Nanobody variants against an actinomycete N-acetyltransferase

The surface covered by the nanobody was mostly beta strand, a stretch of an Actinomycetes N-acetyltransferase where hydrophobic side chains lay alongside polar and charged ones. All structures and binding effects described here were predicted by computation, and none was measured.

Target sequence: MKSDAKVTDAPGARRYEAHVEGRLAGFATYIRTPEMVAFLHTEVDPEFEGRGVGSSLARHALDEARERGQSVLAACPFIAGWIAHHPEYEDLEYRPRSAVSD

Starting nanobody: QVQLQESGGGLVQPGGSLRLSCAASGFTVSDYFMSWVRQAPGEGREWVSSIFPGSGFKWYADSVKGRFTIARDNVKNTLYLLMDSLKSDDTAVYYCAKFEVDRRGNLLDYWGQGTQVTVSS

Predicted complex (target, then binder):
């Protein structure tokens, strides 16, 4: 059975947490500003691998960024790769207007 | 022994310019997510600008975009904030901050003592 991963925001630790049966199964650590959220590190406990924990983290975090009107900076490989495979979230990604304009 | 020491603040007229510096020791600035954050009297902290480790991707709060530039000098191990077209609303104590994720996945933050910027009309 796929896990019942429950994802919550833990703002004191500045991360989203996924719990399966009351156990911490994974997290996504972020820095949040009014304009954007930057995901710095995502980890899924190997014991819970293959149970949808990472996808639940990504979906919840990106849905909340959309609700907040925030752009997303995917600084960690997991979130970046997840967005690449879920184009409905591509519009959230922060895109600099030009690398030459500062 | 992470240490951050801001300098370069002062009194300036509207429309003026300042360059803030954050001298870092105990770590390499380009390896970490670094930010400038400001706090006006009686208010909470307001994020100003950040620079990514490695690539050096930069981003800015809407309130300072086009006027402020974040930069780093890897030889001097120093973070900068170049401020142009200063307005009275920019008056605040400006802090340099370093961020890292620890082994348990918690975000750790380190701050300097701040430098005062006053823009008086």
């Amino acid at each position: 059975m796929k896990s019942d991963a429950k994802v919550t925001d833990a703002p004191g630790a500045r991360r989203y947490e996924a719990h399966v049966e009351g156990r911490l199964a994974g997290f996504a650590t972020y820095i949040r500003t009014p304009e954007m959220v930057a995901f710095l590190h995502t980890e899924v406990d190997p014991e819970f691998e293959g149970r949808g924990v990472g996808s639940s983290l990504a979906r919840h975090a990106l849905d909340e960024a959309r609700e907040r009107g925030q752009s997303v900076l995917a600084a960690c490989p997991f979130i970046a790769g997840w967005i690449a495979h879920h184009p409905e979230y591509e519009d959230l990604e922060y895109r600099p207007r030009s690398a030459v304009s500062d | 022994q992470v240490q951050l020491q801001e300098s370069g603040g002062g009194l300036v007229q509207p429309g003026g310019s300042l360059r803030l510096s954050c001298a870092a020791s105990g770590f390499t600035v380009s390896d970490y997510f670094m930010s400038w954050v400001r706090q006006a009297p009686g208010e909470g902290r307001e994020w100003v600008s950040s620079i990514f480790p490695g690539s050096g991707f930069k981003w800015y709060a809407d309130s300072v975009k086009g006027r402020f530039t974040i930069a780093r000098d890897n030889v001097k191990n120093t973070l900068y904030l170049l401020m142009d077209s200063l307005k009275s609303d920019d008056t605040a104590v400006y802090y340099c901050a370093k961020f890292e994720v620890d082994r348990r996945g918690n975000l750790l933050d380190y701050w300097g003592q701040g430098t005062q910027v006053t823009v008086s009309s």

Numbering ran sequentially along each chain, without an antibody scheme. The binder's CDR2 covered target M36, L73, A75 and Y94, its CDR1 met target I31 and L40, and its CDR3 extended from that pair to target T29, H41, R14 and R15. A script made each mutant from the incumbent, the best design so far.

Mutant 1 carried F99V and D109Q in CDR3. Binder F99 had rested on target I31, and D109 had formed a salt bridge with target R14. Computed binding went down. No reliable placement of the binder emerged, so the cause could only be inferred: valine offers less hydrophobic surface, and glutamine lacks the charge that pairs with arginine.

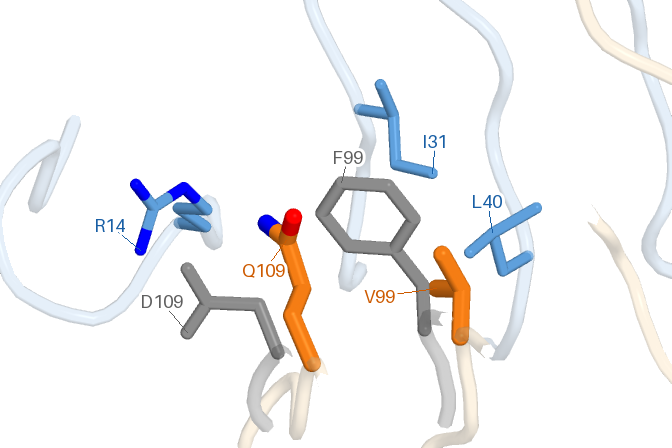
F99V and D109Q near target R14, I31 and L40, with old side chains gray, new ones orange and target residues blue. Dashes in these pictures mark polar contacts in a single prediction; the description keeps to bonds found in a majority of the models.

Mutant 2 made V101T and G105Q in the same loop. V101 had packed against target T29, L40 and H41, while G105 had a backbone hydrogen bond to target T29. Computed binding fell, and the new contacts were uncertain. Threonine may have put a hydroxyl where a methyl fitted, or glutamine may have crowded a closely approaching backbone.

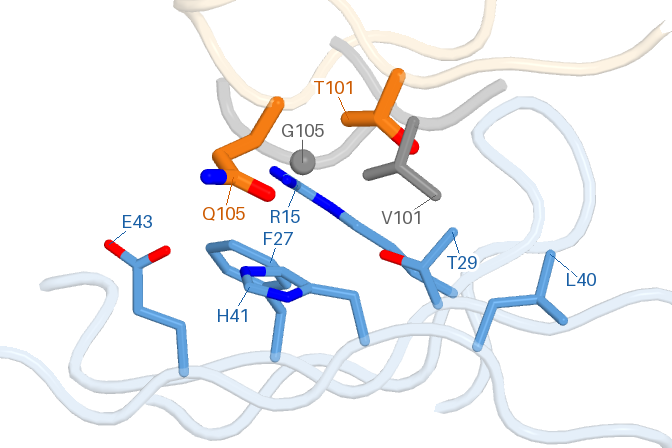
V101T and G105Q laid onto the earlier pose, near target R15, T29, L40 and H41.

Mutant 3 combined F33M in CDR1 with F57V in CDR2. The F33 ring had touched target I31 and L40, and the F57 ring target L73 and Y94. Computed binding stayed about level, and the incumbent was kept. M33 held the same partners, V57 shifted to target P96, and binder W59 gained contact with target T33. Neither ring seemed essential with these hydrophobic replacements.

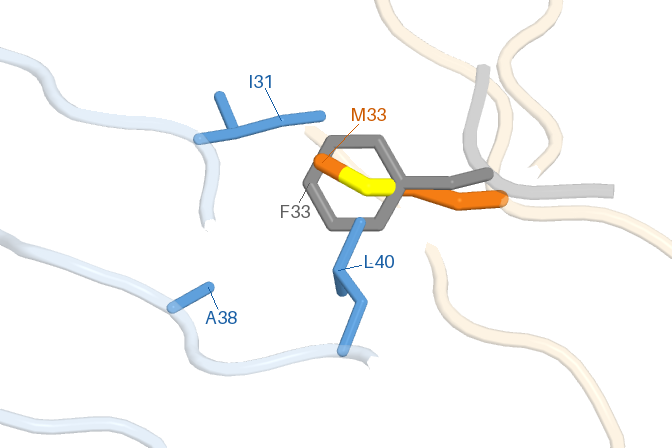
F33M beside target I31, A38 and L40.

Mutant 4 paired F33M with F52W, replacing the ring on target I31 and L40 and a CDR2 ring on target L73 and A75. The pair lowered computed binding and gave no dependable pose. Since methionine had been tolerated in mutant 3, the bulk of tryptophan was the likelier problem, though it was not tested alone.

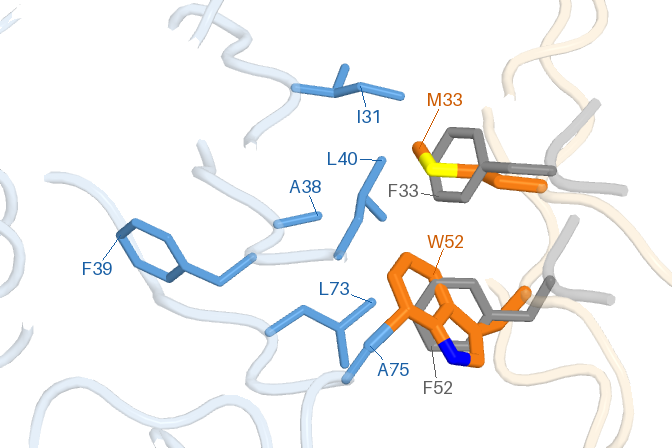
F33M and F52W with target I31, L40, L73 and A75.

In mutant 5, F57L and F99P changed the side chains that had lain against target L73 and Y94 and against target I31, respectively. Computed binding went down, with the interface unresolved. Leucine was a mild substitution, whereas proline could have both given up the I31 contact and distorted CDR3.

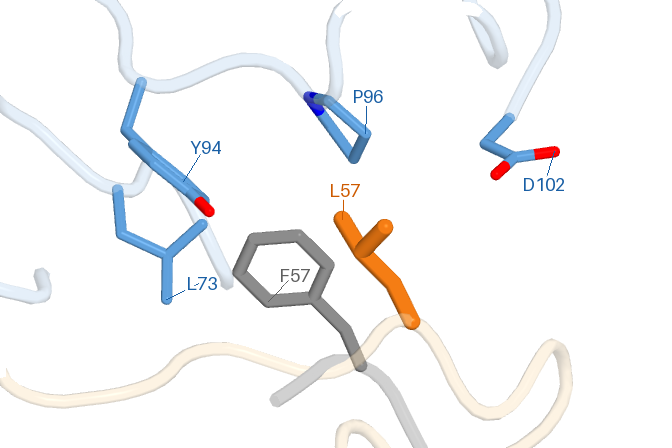
F57L near target L73, Y94 and P96.

Mutant 6 introduced R104D and D109E. Binder R104 had made a backbone hydrogen bond to target R15, and D109 had paired with target R14. Computed binding dropped, leaving no trustworthy contacts to inspect. Extra negative charge was apparently not enough near these arginines; the charge reversal may have disturbed the loop, or the longer glutamate misaligned the salt bridge.

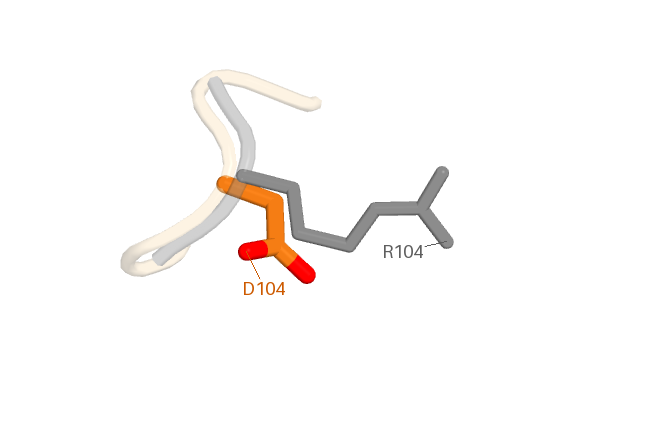
R104D, with no target residue close enough to be drawn.

Mutant 7 changed two CDR3 neighbours, N106S and L107E. N106 had only grazed target A13, R15 and T29, whereas L107 had nestled against target R14, T29 and I31. Computed binding declined. The pose was uncertain, but burying a carboxylate beside I31 would plausibly cost more than the nearby arginine could repay.

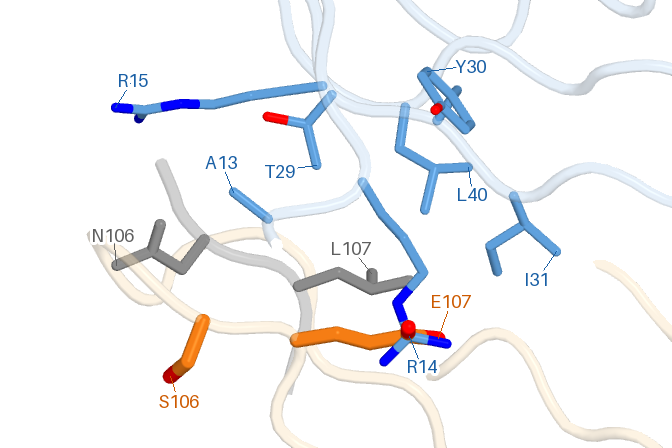
N106S and L107E laid onto the earlier pose, near target A13, R14, T29 and I31.

Mutant 8 used two isoleucines, F57I and D109I, in place of the ring on target L73 and Y94 and the acid facing target R14. Computed binding went down, and the binder could not be placed with confidence. Position 57 remained hydrophobic, which made the lost salt bridge the more natural suspect.

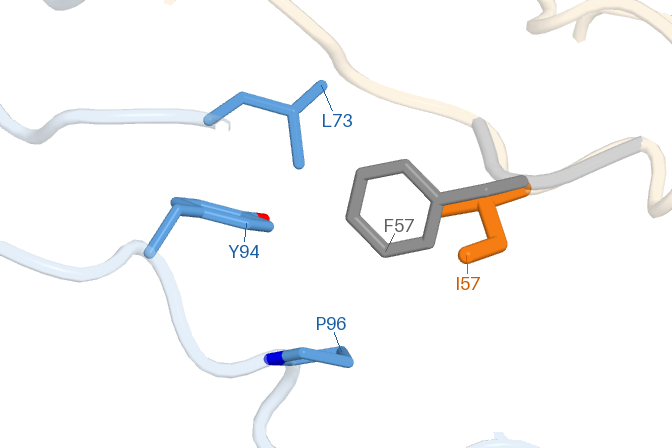
F57I laid onto the earlier pose, beside target L73, Y94 and P96.

Mutant 9 held F57H and F99E, where phenylalanines had met target L73 and Y94 from CDR2 and target I31 from CDR3. The result was lower computed binding and no settled pose. Both changes brought polar groups to largely nonpolar surface, where they may have shed water without finding partners.

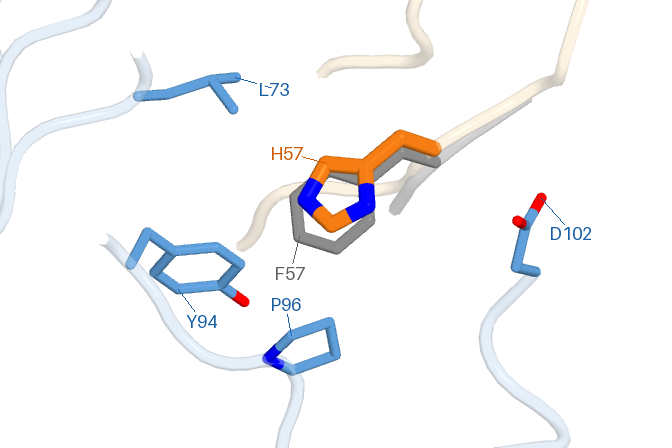
F57H near target L73, Y94 and P96.

Mutant 10 carried F52Y and L107F. F52 had contacted target L73 and A75, and L107 had contacted target R14, T29 and I31. Computed binding fell. The new geometry was unclear, but both side chains had grown, and either site may have lacked the room.

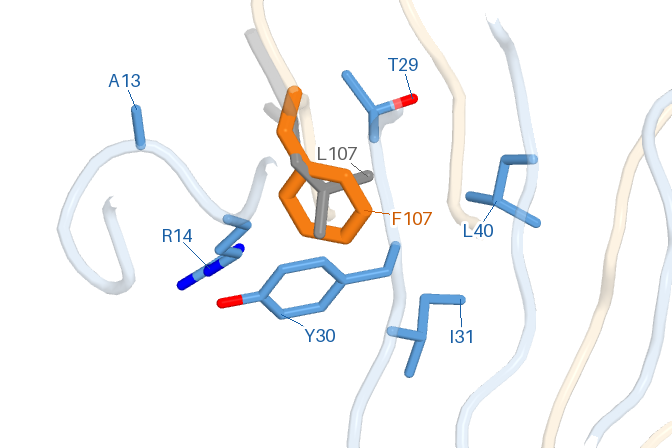
L107F among target R14, T29 and I31.

With F57R and D109G, mutant 11 replaced the ring against target L73 and Y94 and the salt-bridge partner of target R14. Computed binding went down, without a credible arrangement of the complex. Glycine could not maintain the ion pair and may have loosened CDR3, while arginine may have sat poorly beside L73.

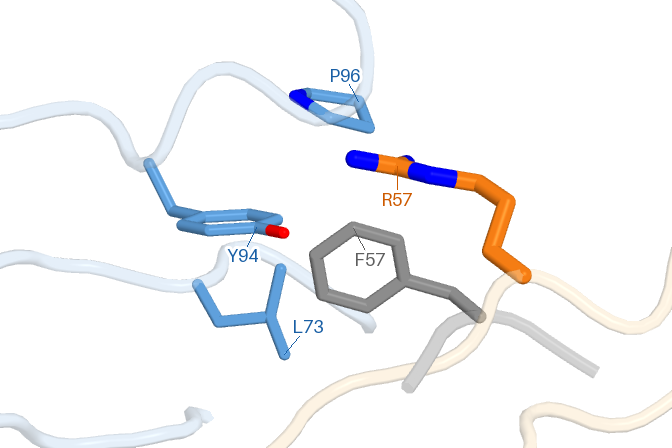
F57R beside target L73, Y94 and P96.

Mutant 12 moved an acid along CDR3 through N106D and D109I. N106 had brushed target A13, R15 and T29, and D109 had engaged target R14. Computed binding decreased, and no contacts could be assigned. If the salt bridge mattered, an aspartate at 106 apparently did not substitute for it.

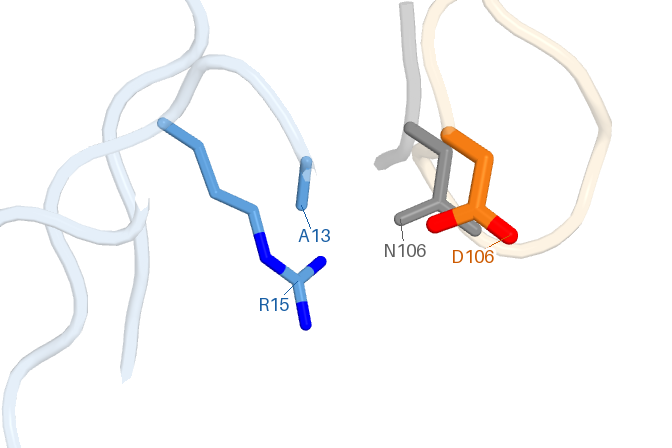
N106D laid onto the earlier pose, near target A13 and R15.

Mutant 13 combined N106S with L108K. N106 had lightly touched target A13, R15 and T29, and L108 had no consistent target contact. Computed binding went up, and this mutant became the incumbent, carrying both changes forward. S106 packed against target A13, while K108 only skimmed target R14. The smaller serine may have let the loop settle closer, and lysine may have suited an exposed position, but their shares were not separated. The result also pointed to L107E as the likelier liability in mutant 7.

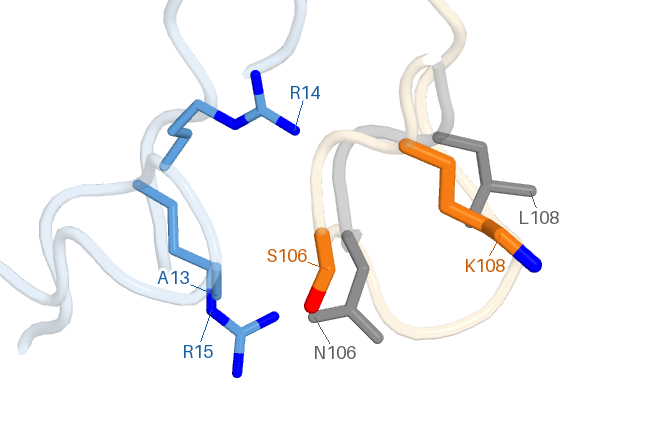
N106S and L108K with target A13, R14 and R15.

Mutant 14 added V101P and L107G. V101 had sat against target T29, L40 and H41. In the new incumbent, L107 had packed against target R14, T29 and I31, with a backbone hydrogen bond to R14 and another joining its main chain to that of target A13. Computed binding went down sharply, and no reliable pose remained. Glycine removed a whole hydrophobic side chain and proline constrained the backbone, so both packing and loop shape may have suffered.

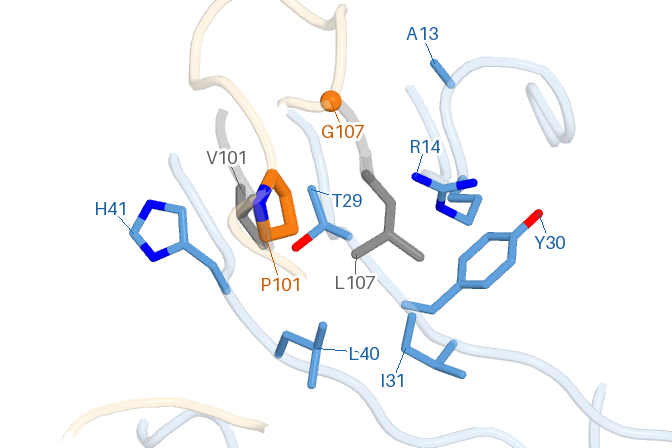
V101P and L107G among target A13, R14, T29, I31, L40 and H41.

Mutant 15 made F52I and F57V in CDR2. F52 had rested on target L73 and A75, and F57 on target L73, Y94 and P96. Computed binding rose, and both changes passed into the incumbent. I52 only grazed L73 and A75, and V57 kept no persistent contact. Elsewhere, binder Y60 gained a backbone hydrogen bond to target Y94, and binder E46 replaced D62 as the like charge near target E35. The thinner local contacts did not explain the gain; perhaps smaller side chains let the binder reseat.

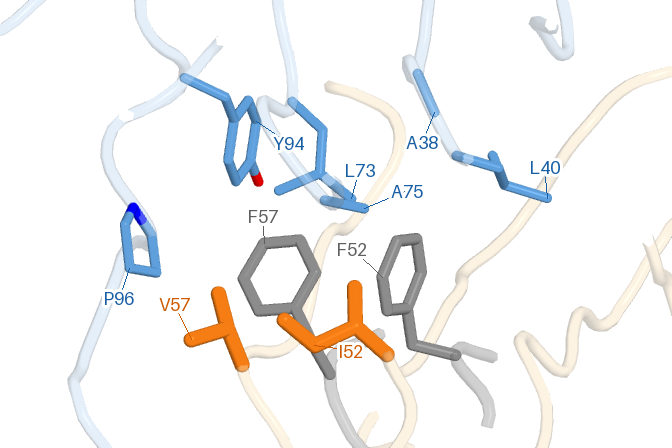
F52I and F57V near target L73, A75, Y94 and P96.

Mutant 16 carried F33V and W59Y. Binder F33 had by then spanned target I31, A38, L40 and L73, and W59 had covered target M36, V72, L73 and Y94. Computed binding fell steeply, with the binder's position left in doubt. The smaller replacements probably could not cover these broad hydrophobic patches, although either change might have caused most of the loss.

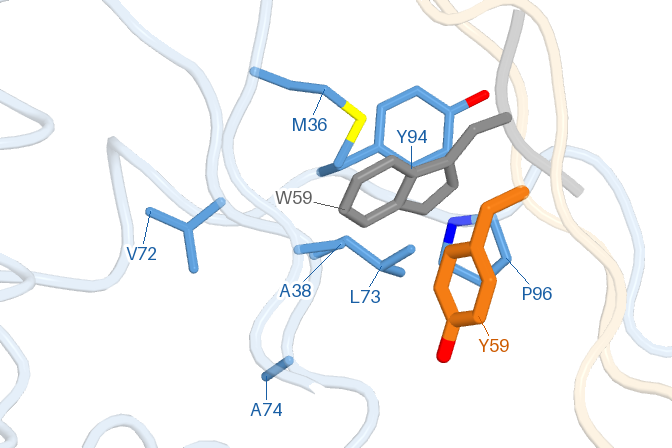
W59Y beside target M36, V72, L73 and Y94.

The best design overall was mutant 15, which differed from the start by F52I, F57V, N106S and L108K. Its computed binding was far above that of the start, and its interface was predicted with moderate confidence.

Final nanobody: QVQLQESGGGLVQPGGSLRLSCAASGFTVSDYFMSWVRQAPGEGREWVSSIIPGSGVKWYADSVKGRFTIARDNVKNTLYLLMDSLKSDDTAVYYCAKFEVDRRGSLKDYWGQGTQVTVSS

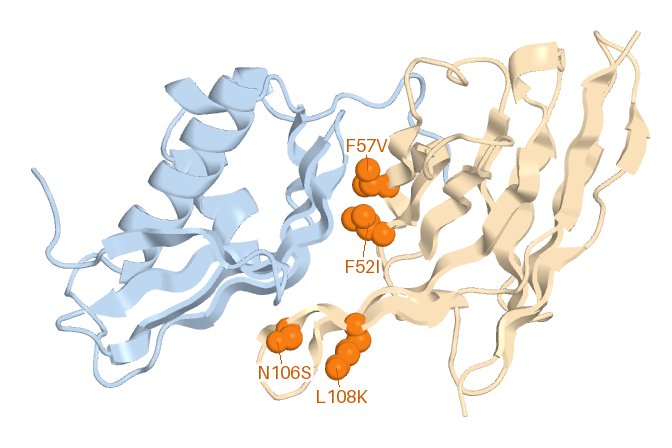
The final complex, with the target pale blue, the binder pale orange and side chains that differ from the start as orange spheres.

The predictions favored hydrophobic cover of the target's strands. Binder F33 and F99 lay over target I31, W59 over target M36, V72 and L73, and framework W47 over target T33 and M36, with methionine a tolerated alternative at binder position 33. Medium aliphatic side chains, V101 and L107, suited the area around target T29. The polar contacts were an aspartate at binder 109 facing target R14, and backbone hydrogen bonds from binder Y60, R104, G105 and L107 to target Y94, R15, T29 and A13, respectively.

Around that core, the predictions preferred branched aliphatic residues at binder 52 and 57, and serine at 106 together with lysine at 108. They disfavored mutants that enlarged position 52, shrank 33 and 59 together, or replaced F99, V101, R104, G105, L107 or D109. Because every mutant held two changes, these preferences were firmer for the pairs than for any single residue.